Refining a nanobody against a Synechococcus ATP-binding protein

The binder covers a mostly helical surface of its target, an ATP-binding protein from an unclassified Synechococcus. Acidic and basic side chains lie there among aromatic and aliphatic ones, with a few loop residues alongside. All structures and binding effects described here come from computation, and none has been measured.

Target sequence: MRDSIGGKELGSIEAPASMDQWDHFIDFATEHIHRVIADESRAYKLKLAYEELISNIIRAANANKSVADKDAKLAVSLMLRNEDGEPWLVLRTSDTGIQFNPNFNQGPPFDTNQPVHERKIGGLGIFLIEQSVDKVSYDWINGNNVYELCMACNPEVVKQP

Starting nanobody sequence: QVQLQESGGGLEQPGGSLRLSCATSGVSSDIRLMGWYRQAPGKQRELVATFYRGAEDLYADFVEGRFTISRDNAKNTVYLQMNGLRPEDTAVYYCHARALDRRDGGMYHYWGQGTQVTVSS

The predicted pose of the binder on its target:
Amino acid sequence: MRDSIGGKELGSIEAPASMDQWDHFIDFATEHIHRVIADESRAYKLKLAYEELISNIIRAANANKSVADKDAKLAVSLMLRNEDGEPWLVLRTSDTGIQFNPNFNQGPPFDTNQPVHERKIGGLGIFLIEQSVDKVSYDWINGNNVYELCMACNPEVVKQP
Amino acid sequence: QVQLQESGGGLEQPGGSLRLSCATSGVSSDIRLMGWYRQAPGKQRELVATFYRGAEDLYADFVEGRFTISRDNAKNTVYLQMNGLRPEDTAVYYCHARALDRRDGGMYHYWGQGTQVTVSS
Repeated sequence: MRDSIGGKELGSIEAPASMDQWDHFIDFATEHIHRVIADESRAYKLKLAYEELISNIIRAANANKSVADKDAKLAVSLMLRNEDGEPWLVLRTSDTGIQFNPNFNQGPPFDTNQPVHERKIGGLGIFLIEQSVDKVSYDWINGNNVYELCMACNPEVVKQP
Repeated sequence: QVQLQESGGGLEQPGGSLRLSCATSGVSSDIRLMGWYRQAPGKQRELVATFYRGAEDLYADFVEGRFTISRDNAKNTVYLQMNGLRPEDTAVYYCHARALDRRDGGMYHYWGQGTQVTVSS
């Protein structure tokens, strides 16, 4: 598991997976991403991928569910992870919604005894996520969907003041 | 639900200028981002410039300070001022919008039909 490698948490937020929390999730990412990624183009791409992912998670958490499922939780963590001397920025989401694998790079199968709800993602949305970051993954861990968006933190240095 | 209409393309000489406009219309959408992409024959569509709601403008490296994106909030119109045009700027320029539909939580992508920019001596 990539989370077993360890890393330094740079920020986190947890709230209901609902549209009334949208601005809080977006403000969190906007604030933290630009503080860590000096390359504006890469920071922008990560923000775009994040927004697509959060939209999909919130939509899936509210799809085809009872009133009790309206309380699904979404946790977001931004972490700095060191792999073989290279720093990686990892944006990790964990949600308690219905199990959903978006099939990034032909991801592994889910628990076959539970139905998999397909999230409504336009082909451009999944494509944007995959093309905007260096690595993307999905896992089902302890009853949560876990997504990771990863960017190598070794961009060419933009001139600093 | 969001409709985009580009205008302002045309034929120009190297070093010339053009101003592209993108007007938006539609209902019940929270436009998160507007911007310009371009596509030259045989190439993939590439980002030119973006205007992100509540944040900074972003320009592709090839713009090199020659283009400026701007927005008229009262008209929901985004402009691309293109100066110092070069033959390699020849492409179809597309307006792009990302809009959040707060009714269903979906992030939707909208494109205009494009406006041709041709730079030749």

Both chains are numbered sequentially, with no antibody numbering scheme. Replacements are always in the binder, and each mutant is built on and compared with the baseline, the best design so far.

1. R53S/L58M/H109Y ranks better than the starting design, which the model cannot place reliably on the target. In CDR3, Y109 hydrogen-bonds to target E52 and rests against target L128, a mixed setting that suits a ring with a polar tip. In CDR2, M58 lies against target S41 and Y44, while S53 makes no consistent contact. No single replacement can be credited, and all three enter the baseline.

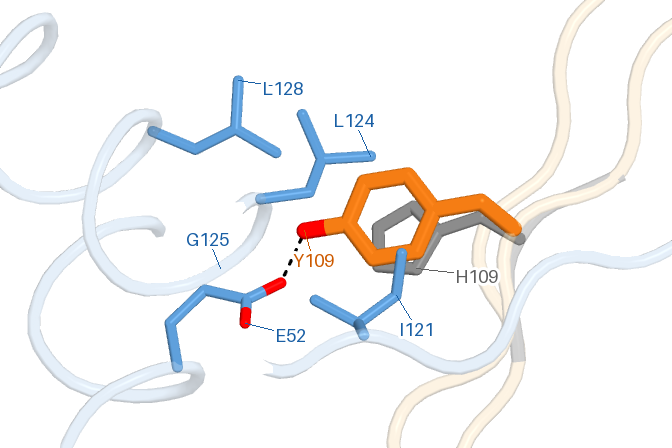
H109Y near target E52, L124 and L128, with the old binder laid onto the new pose; in all close-ups the old side chain is gray, the new one orange and the target's residues blue. In every panel, a dashed line is a polar contact in that particular model; the discussion ignores those that don't recur across predictions.

2. L33Y/L100M/D104E is far less likely to bind, by the model, and has no dependable placement. In the baseline, L33 of CDR1 touches target L48, while in CDR3 L100 sits against target M19 and W22 and D104 grazes target R59. Reshaping either leucine could spoil a nonpolar fit, but the three effects cannot be separated.

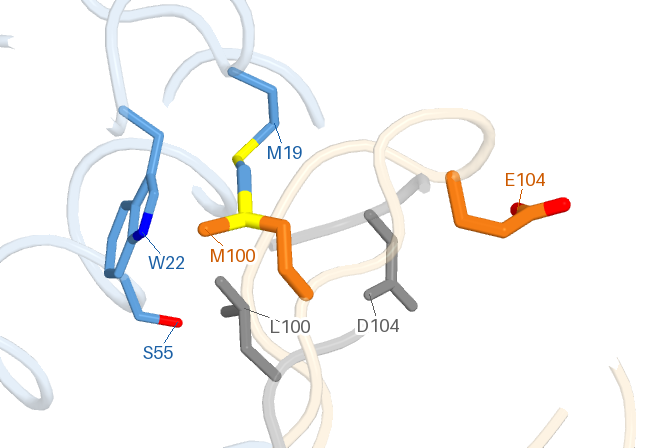
L100M and D104E with target M19, W22 and S55.

3. G105D is predicted to diminish binding sharply. The backbone of G105, in CDR3, hydrogen-bonds to target S55, whereas the mutant finds no reliable position. Glycine takes little room and allows backbone angles that other residues resist, so the loop may depend on it to approach this helix.

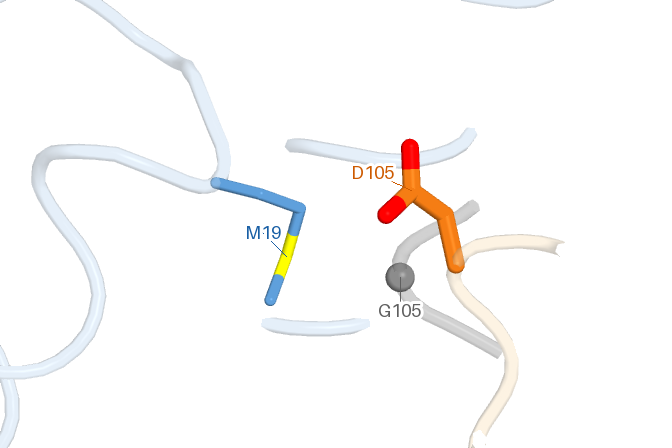
G105D near target M19, with the mutant laid onto the baseline's pose.

4. The calculation favors G106Q. This neighboring CDR3 glycine only brushes target S55 and R59, but glutamine lies along R59 and hydrogen-bonds to it. Binder Y109 also gains contact with target L124, while binder M107 draws back from target E51. A side chain long enough to engage the arginine probably explains the gain, and Q106 joins the baseline.

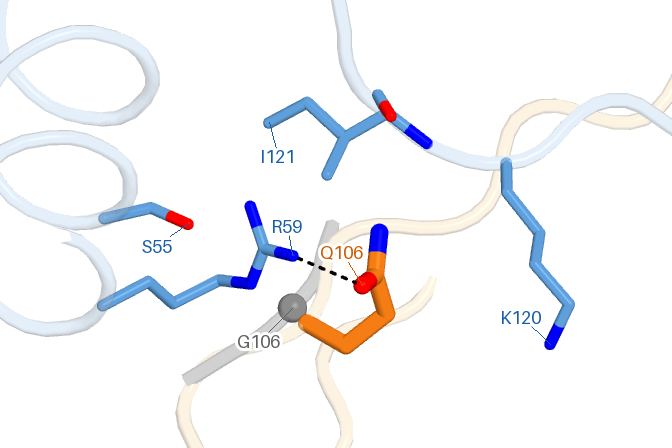
G106Q with target S55, R59, K120 and I121.

5. R98L/Q106F/Y109I ranks far worse, and the model no longer settles on a complex. Three polar links from CDR3 are at stake: R98 forms a salt bridge with target E52, Y109 hydrogen-bonds to the same glutamate, and Q106 hydrogen-bonds to target R59. The hydrophobic replacements can supply none of these, which plausibly leaves target charges without partners.

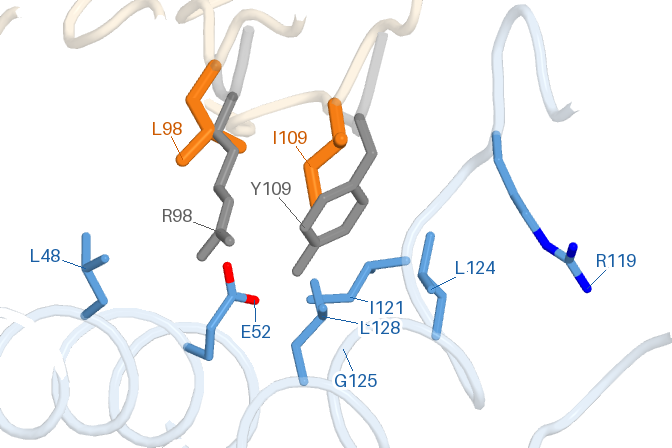
Y109I and R98L near target L48, E52, L124 and L128, with the mutant laid onto the baseline's pose.

6. With R32K/D101V/G105N, predicted binding is much weaker and the placement becomes uncertain. R32 of CDR1 lies against target W22 and forms a salt bridge with target E51. Lysine keeps the charge but lacks arginine's flat guanidinium group. D101 in CDR3 scarcely reaches target M19, but the mutant also gives up G105, so the lysine need not be the cause.

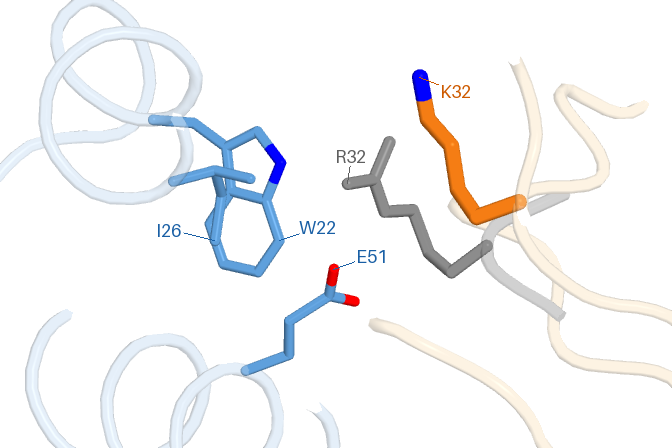
R32K near target W22, I26 and E51, with the mutant laid onto the baseline's pose.

7. M58Y/D101N/M107Q is disfavored by the calculation. Y58 keeps the contact with target Y44 and adds a hydrogen bond to target S41, while N101 stays as marginal as the aspartate. In CDR3, Q107 trades methionine's light contacts for a hydrogen bond to target S55, and binder G105 loses its backbone bond to that serine. The two may compete for one partner.

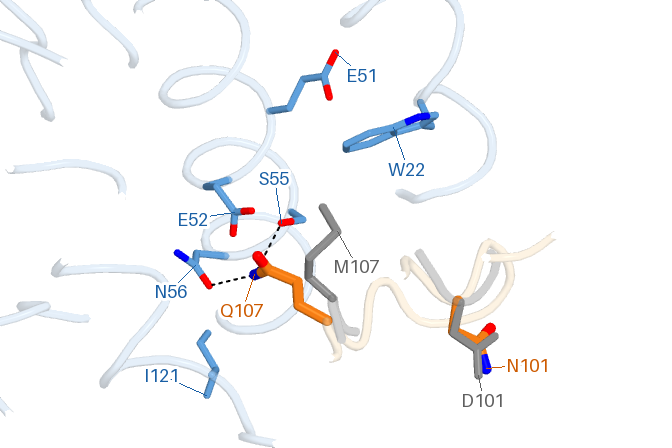
M107Q and D101N with target W22, E51, E52 and S55.

8. Y52D/Q106E/Y109H is predicted to bind more weakly. In CDR2, Y52 spans target K47, L48 and E51 and hydrogen-bonds to E51, whereas aspartate only forms a salt bridge with K47. E106 makes another with target R59. H109 still bonds to target E52 but loses target I121 and L124. Binder R32 also loses its salt bridge with target E51. The new ion pairs, and a few contacts gained elsewhere, apparently fail to repay these losses.

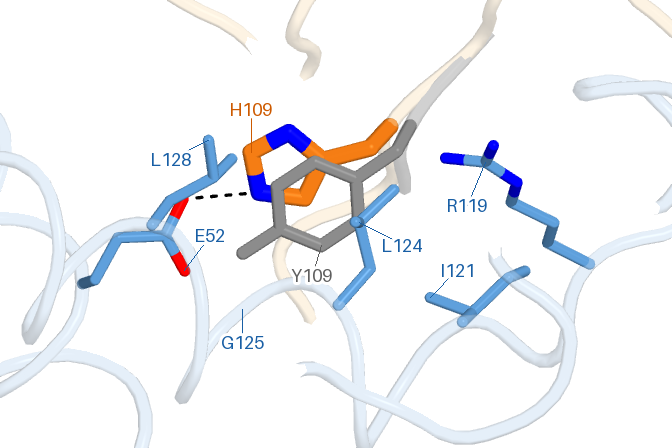
Y109H with target E52, I121, L124 and L128.

9. M107F ranks worse than the baseline. Methionine only skims target W22, E51, E52 and S55, and phenylalanine presses against all four. The added contact does not itself explain the decline, though a rigid, nonpolar ring may be a poor neighbor for two glutamates.

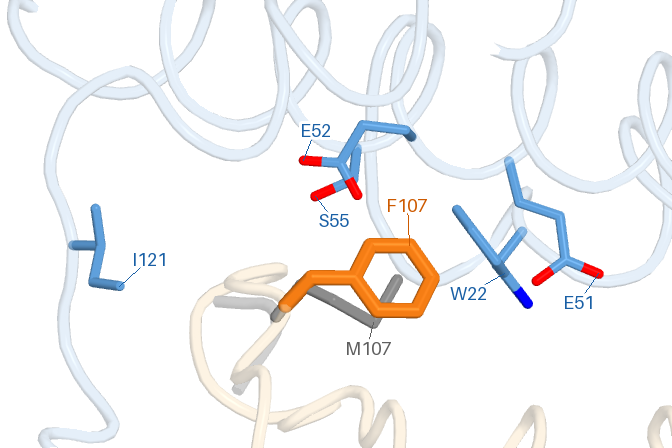
M107F with target W22, E51, E52 and S55.

10. The calculation strongly disfavors R32E/Y52V/M107Q, which it cannot position with confidence. Both R32 and Y52 bond to target E51 in the baseline. The mutant puts a like charge in place of the first and a short hydrocarbon in place of the second, probably leaving E51 repelled and unpartnered. Any share due to Q107 is unknown.

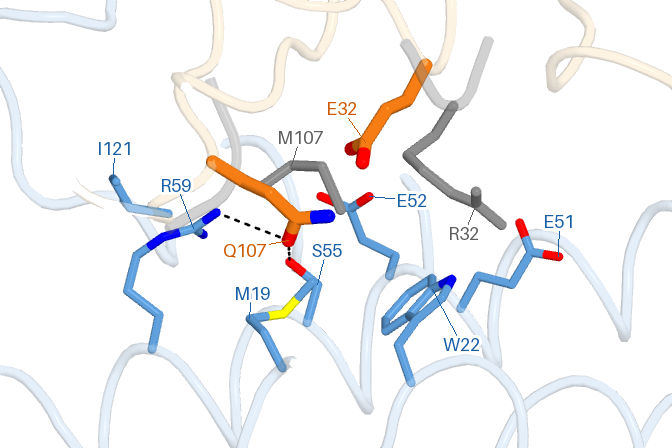
M107Q and R32E with target W22, E51, E52 and S55.

11. R32T/R98L/L100F is predicted to diminish binding greatly, and no trustworthy complex emerges. It removes both arginines that pair with target E51 and E52, and puts a larger ring where L100 meets target M19 and W22. Lost charge pairing is a likely cause, although crowding could contribute.

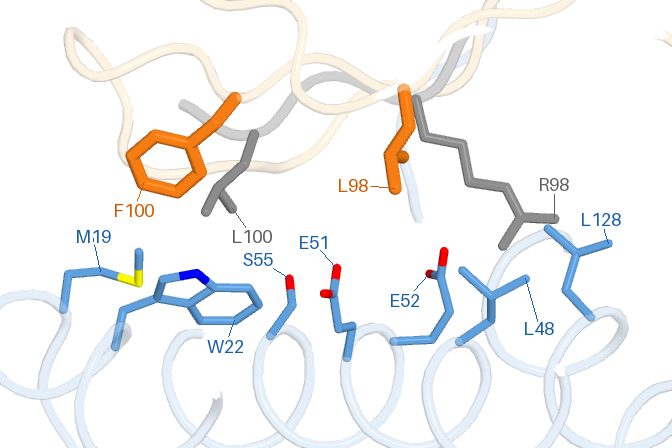
R98L and L100F near target M19, W22, E51 and E52, with the mutant laid onto the baseline's pose.

12. L33D is predicted to boost binding substantially. The CDR1 leucine touches target L48, whereas aspartate lies against target Y44 and hydrogen-bonds to it. Binder Y52 lets go of target L48, but binder T50 now meets target Y44 and binder R98 adds a salt bridge with target E51. The short, polar side chain seems to let the interface settle into a better arrangement. D33 is carried into the baseline.

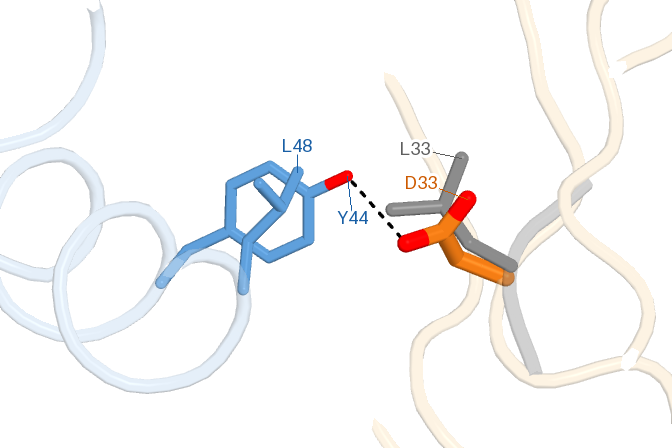
L33D with target Y44 and L48.

13. R32M/Y52S/Y109W is predicted to bind far more weakly. M32 loses the salt bridge with target E51 and hardly reaches it or target W22. S52 keeps target Y44 but drops target K47 and the hydrogen bond to E51. W109 still covers target L124 and L128 but no longer bonds to target E52. Nonpolar contact alone appears unable to replace bonds to the two glutamates.

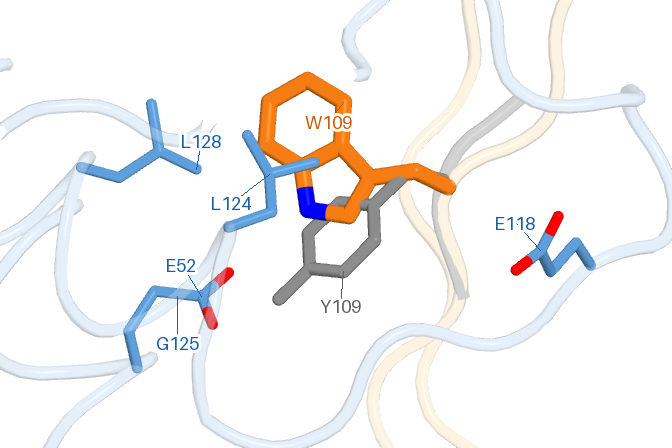
Y109W with target E52, L124 and L128.

14. G105R is less likely to bind, by the model. Arginine reaches target M19, I58, R59 and N62, and the backbone hydrogen bond moves from target S55 to R59. Binder Y109 loses its close fit against target E52, while small contacts appear elsewhere. The contacts give no clear reason for the decline, but as with aspartate and asparagine, a side chain here may distort the loop.

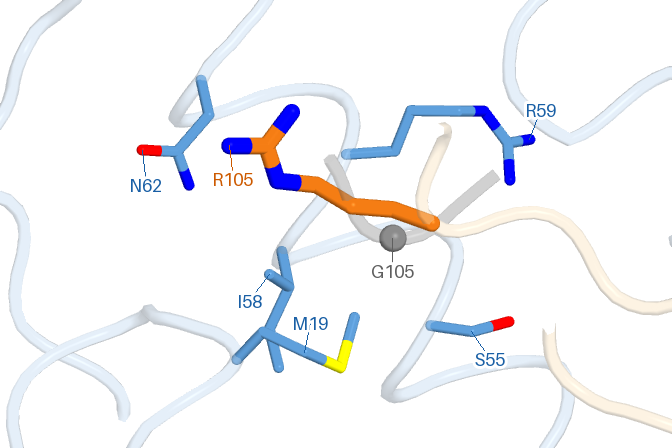
G105R with target M19, S55, I58, R59 and N62.

15. T50V leaves predicted binding essentially unchanged. Threonine and valine are similar in shape, and both rest against target Y44 from CDR2, suggesting that the hydroxyl matters little. The baseline keeps T50.

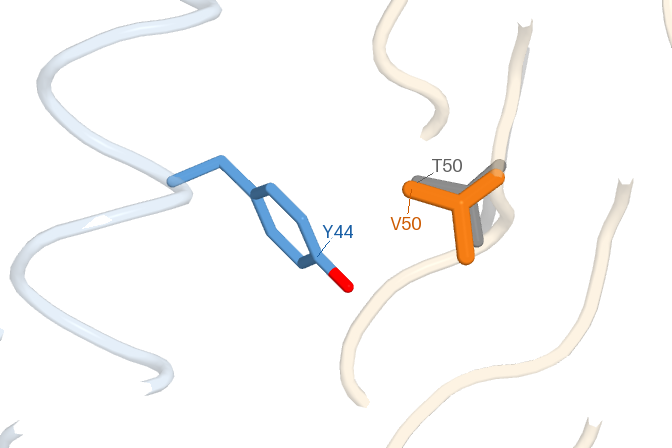
T50V with target Y44.

16. E56K ranks about level with the baseline. This CDR2 glutamate forms a salt bridge with target K47, and lysine forms one with target E40 instead. With either charge finding a partner, the exchange seems even, and E56 stays.

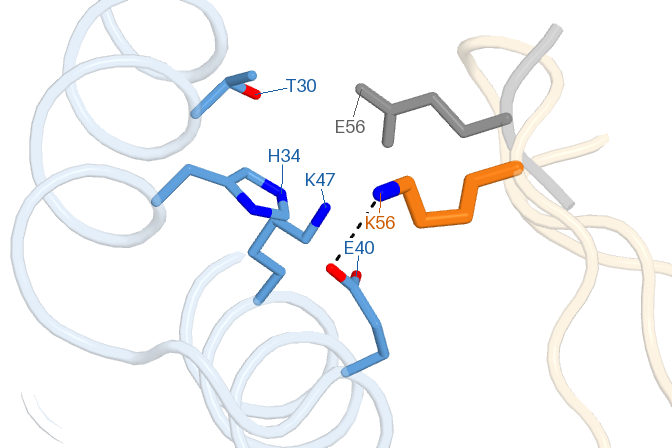
E56K with target H34, E40 and K47.

17. M107V/Y109N/Y110N ranks far worse, and its position on the target is unresolved. In the baseline's CDR3, M107 touches target E52, Y109 links that glutamate with target L124 and L128, and Y110 just brushes target E118. Losing Y109 is a plausible main cause, since asparagine is too small to span that patch, but the mutant does not isolate it.

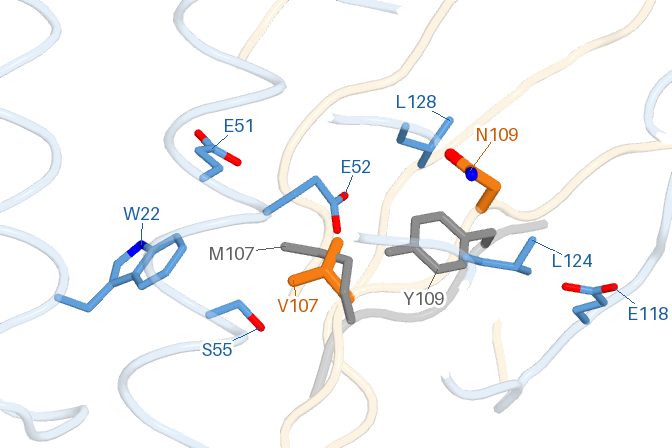
Y109N and M107V near target E52, L124 and L128, with the mutant laid onto the baseline's pose.

18. E56T/M58V/Q106W is neither favored nor disfavored by the calculation. T56 swaps the salt bridge with target K47 for a hydrogen bond to target E40. V58 keeps target Y44 but loses E40 and S41. W106 lies against target R59 without glutamine's hydrogen bond, while the backbone of binder G105 gains one to that arginine. Gains and losses may cancel, and the baseline stands.

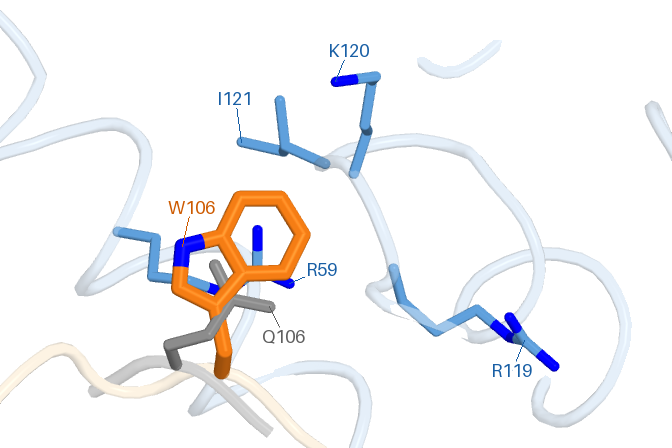
Q106W with target R59, R119, K120 and I121.

The best design overall is mutant 12, which carries L33D/R53S/L58M/G106Q/H109Y. It ranks far better than the start, and its interface is modelled with confidence.

Final nanobody sequence: QVQLQESGGGLEQPGGSLRLSCATSGVSSDIRDMGWYRQAPGKQRELVATFYSGAEDMYADFVEGRFTISRDNAKNTVYLQMNGLRPEDTAVYYCHARALDRRDGQMYYYWGQGTQVTVSS

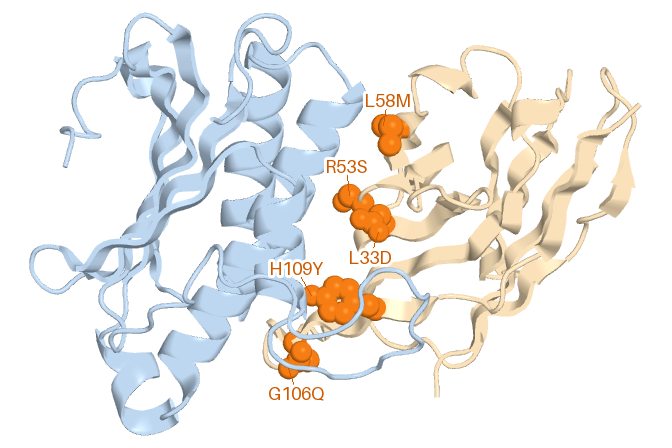
The whole final complex, with the target pale blue, the binder pale orange and the side chains that differ from the start as orange spheres.

The predictions favor a binder that gives target E51 and E52 positive charges and hydrogen-bond donors. Binder R32 and R98 supply the charges, and Y52 and Y109 supply hydroxyls on rings that also cover nearby surface, including target L124 and L128 in the case of Y109. Every mutant altering these four ranks worse, though each carries several replacements. Binder L100 provides nonpolar contact with target M19 and W22.

The clearest single gains come from aspartate at binder position 33, bonding to target Y44, and glutamine at 106, engaging target R59. The calculations prefer glycine at binder position 105 and methionine over phenylalanine at 107, while tolerating valine at 50 and either charge at 56. They argue against stripping the two target glutamates of partners, and against adding bulk in CDR3 merely to gain contact.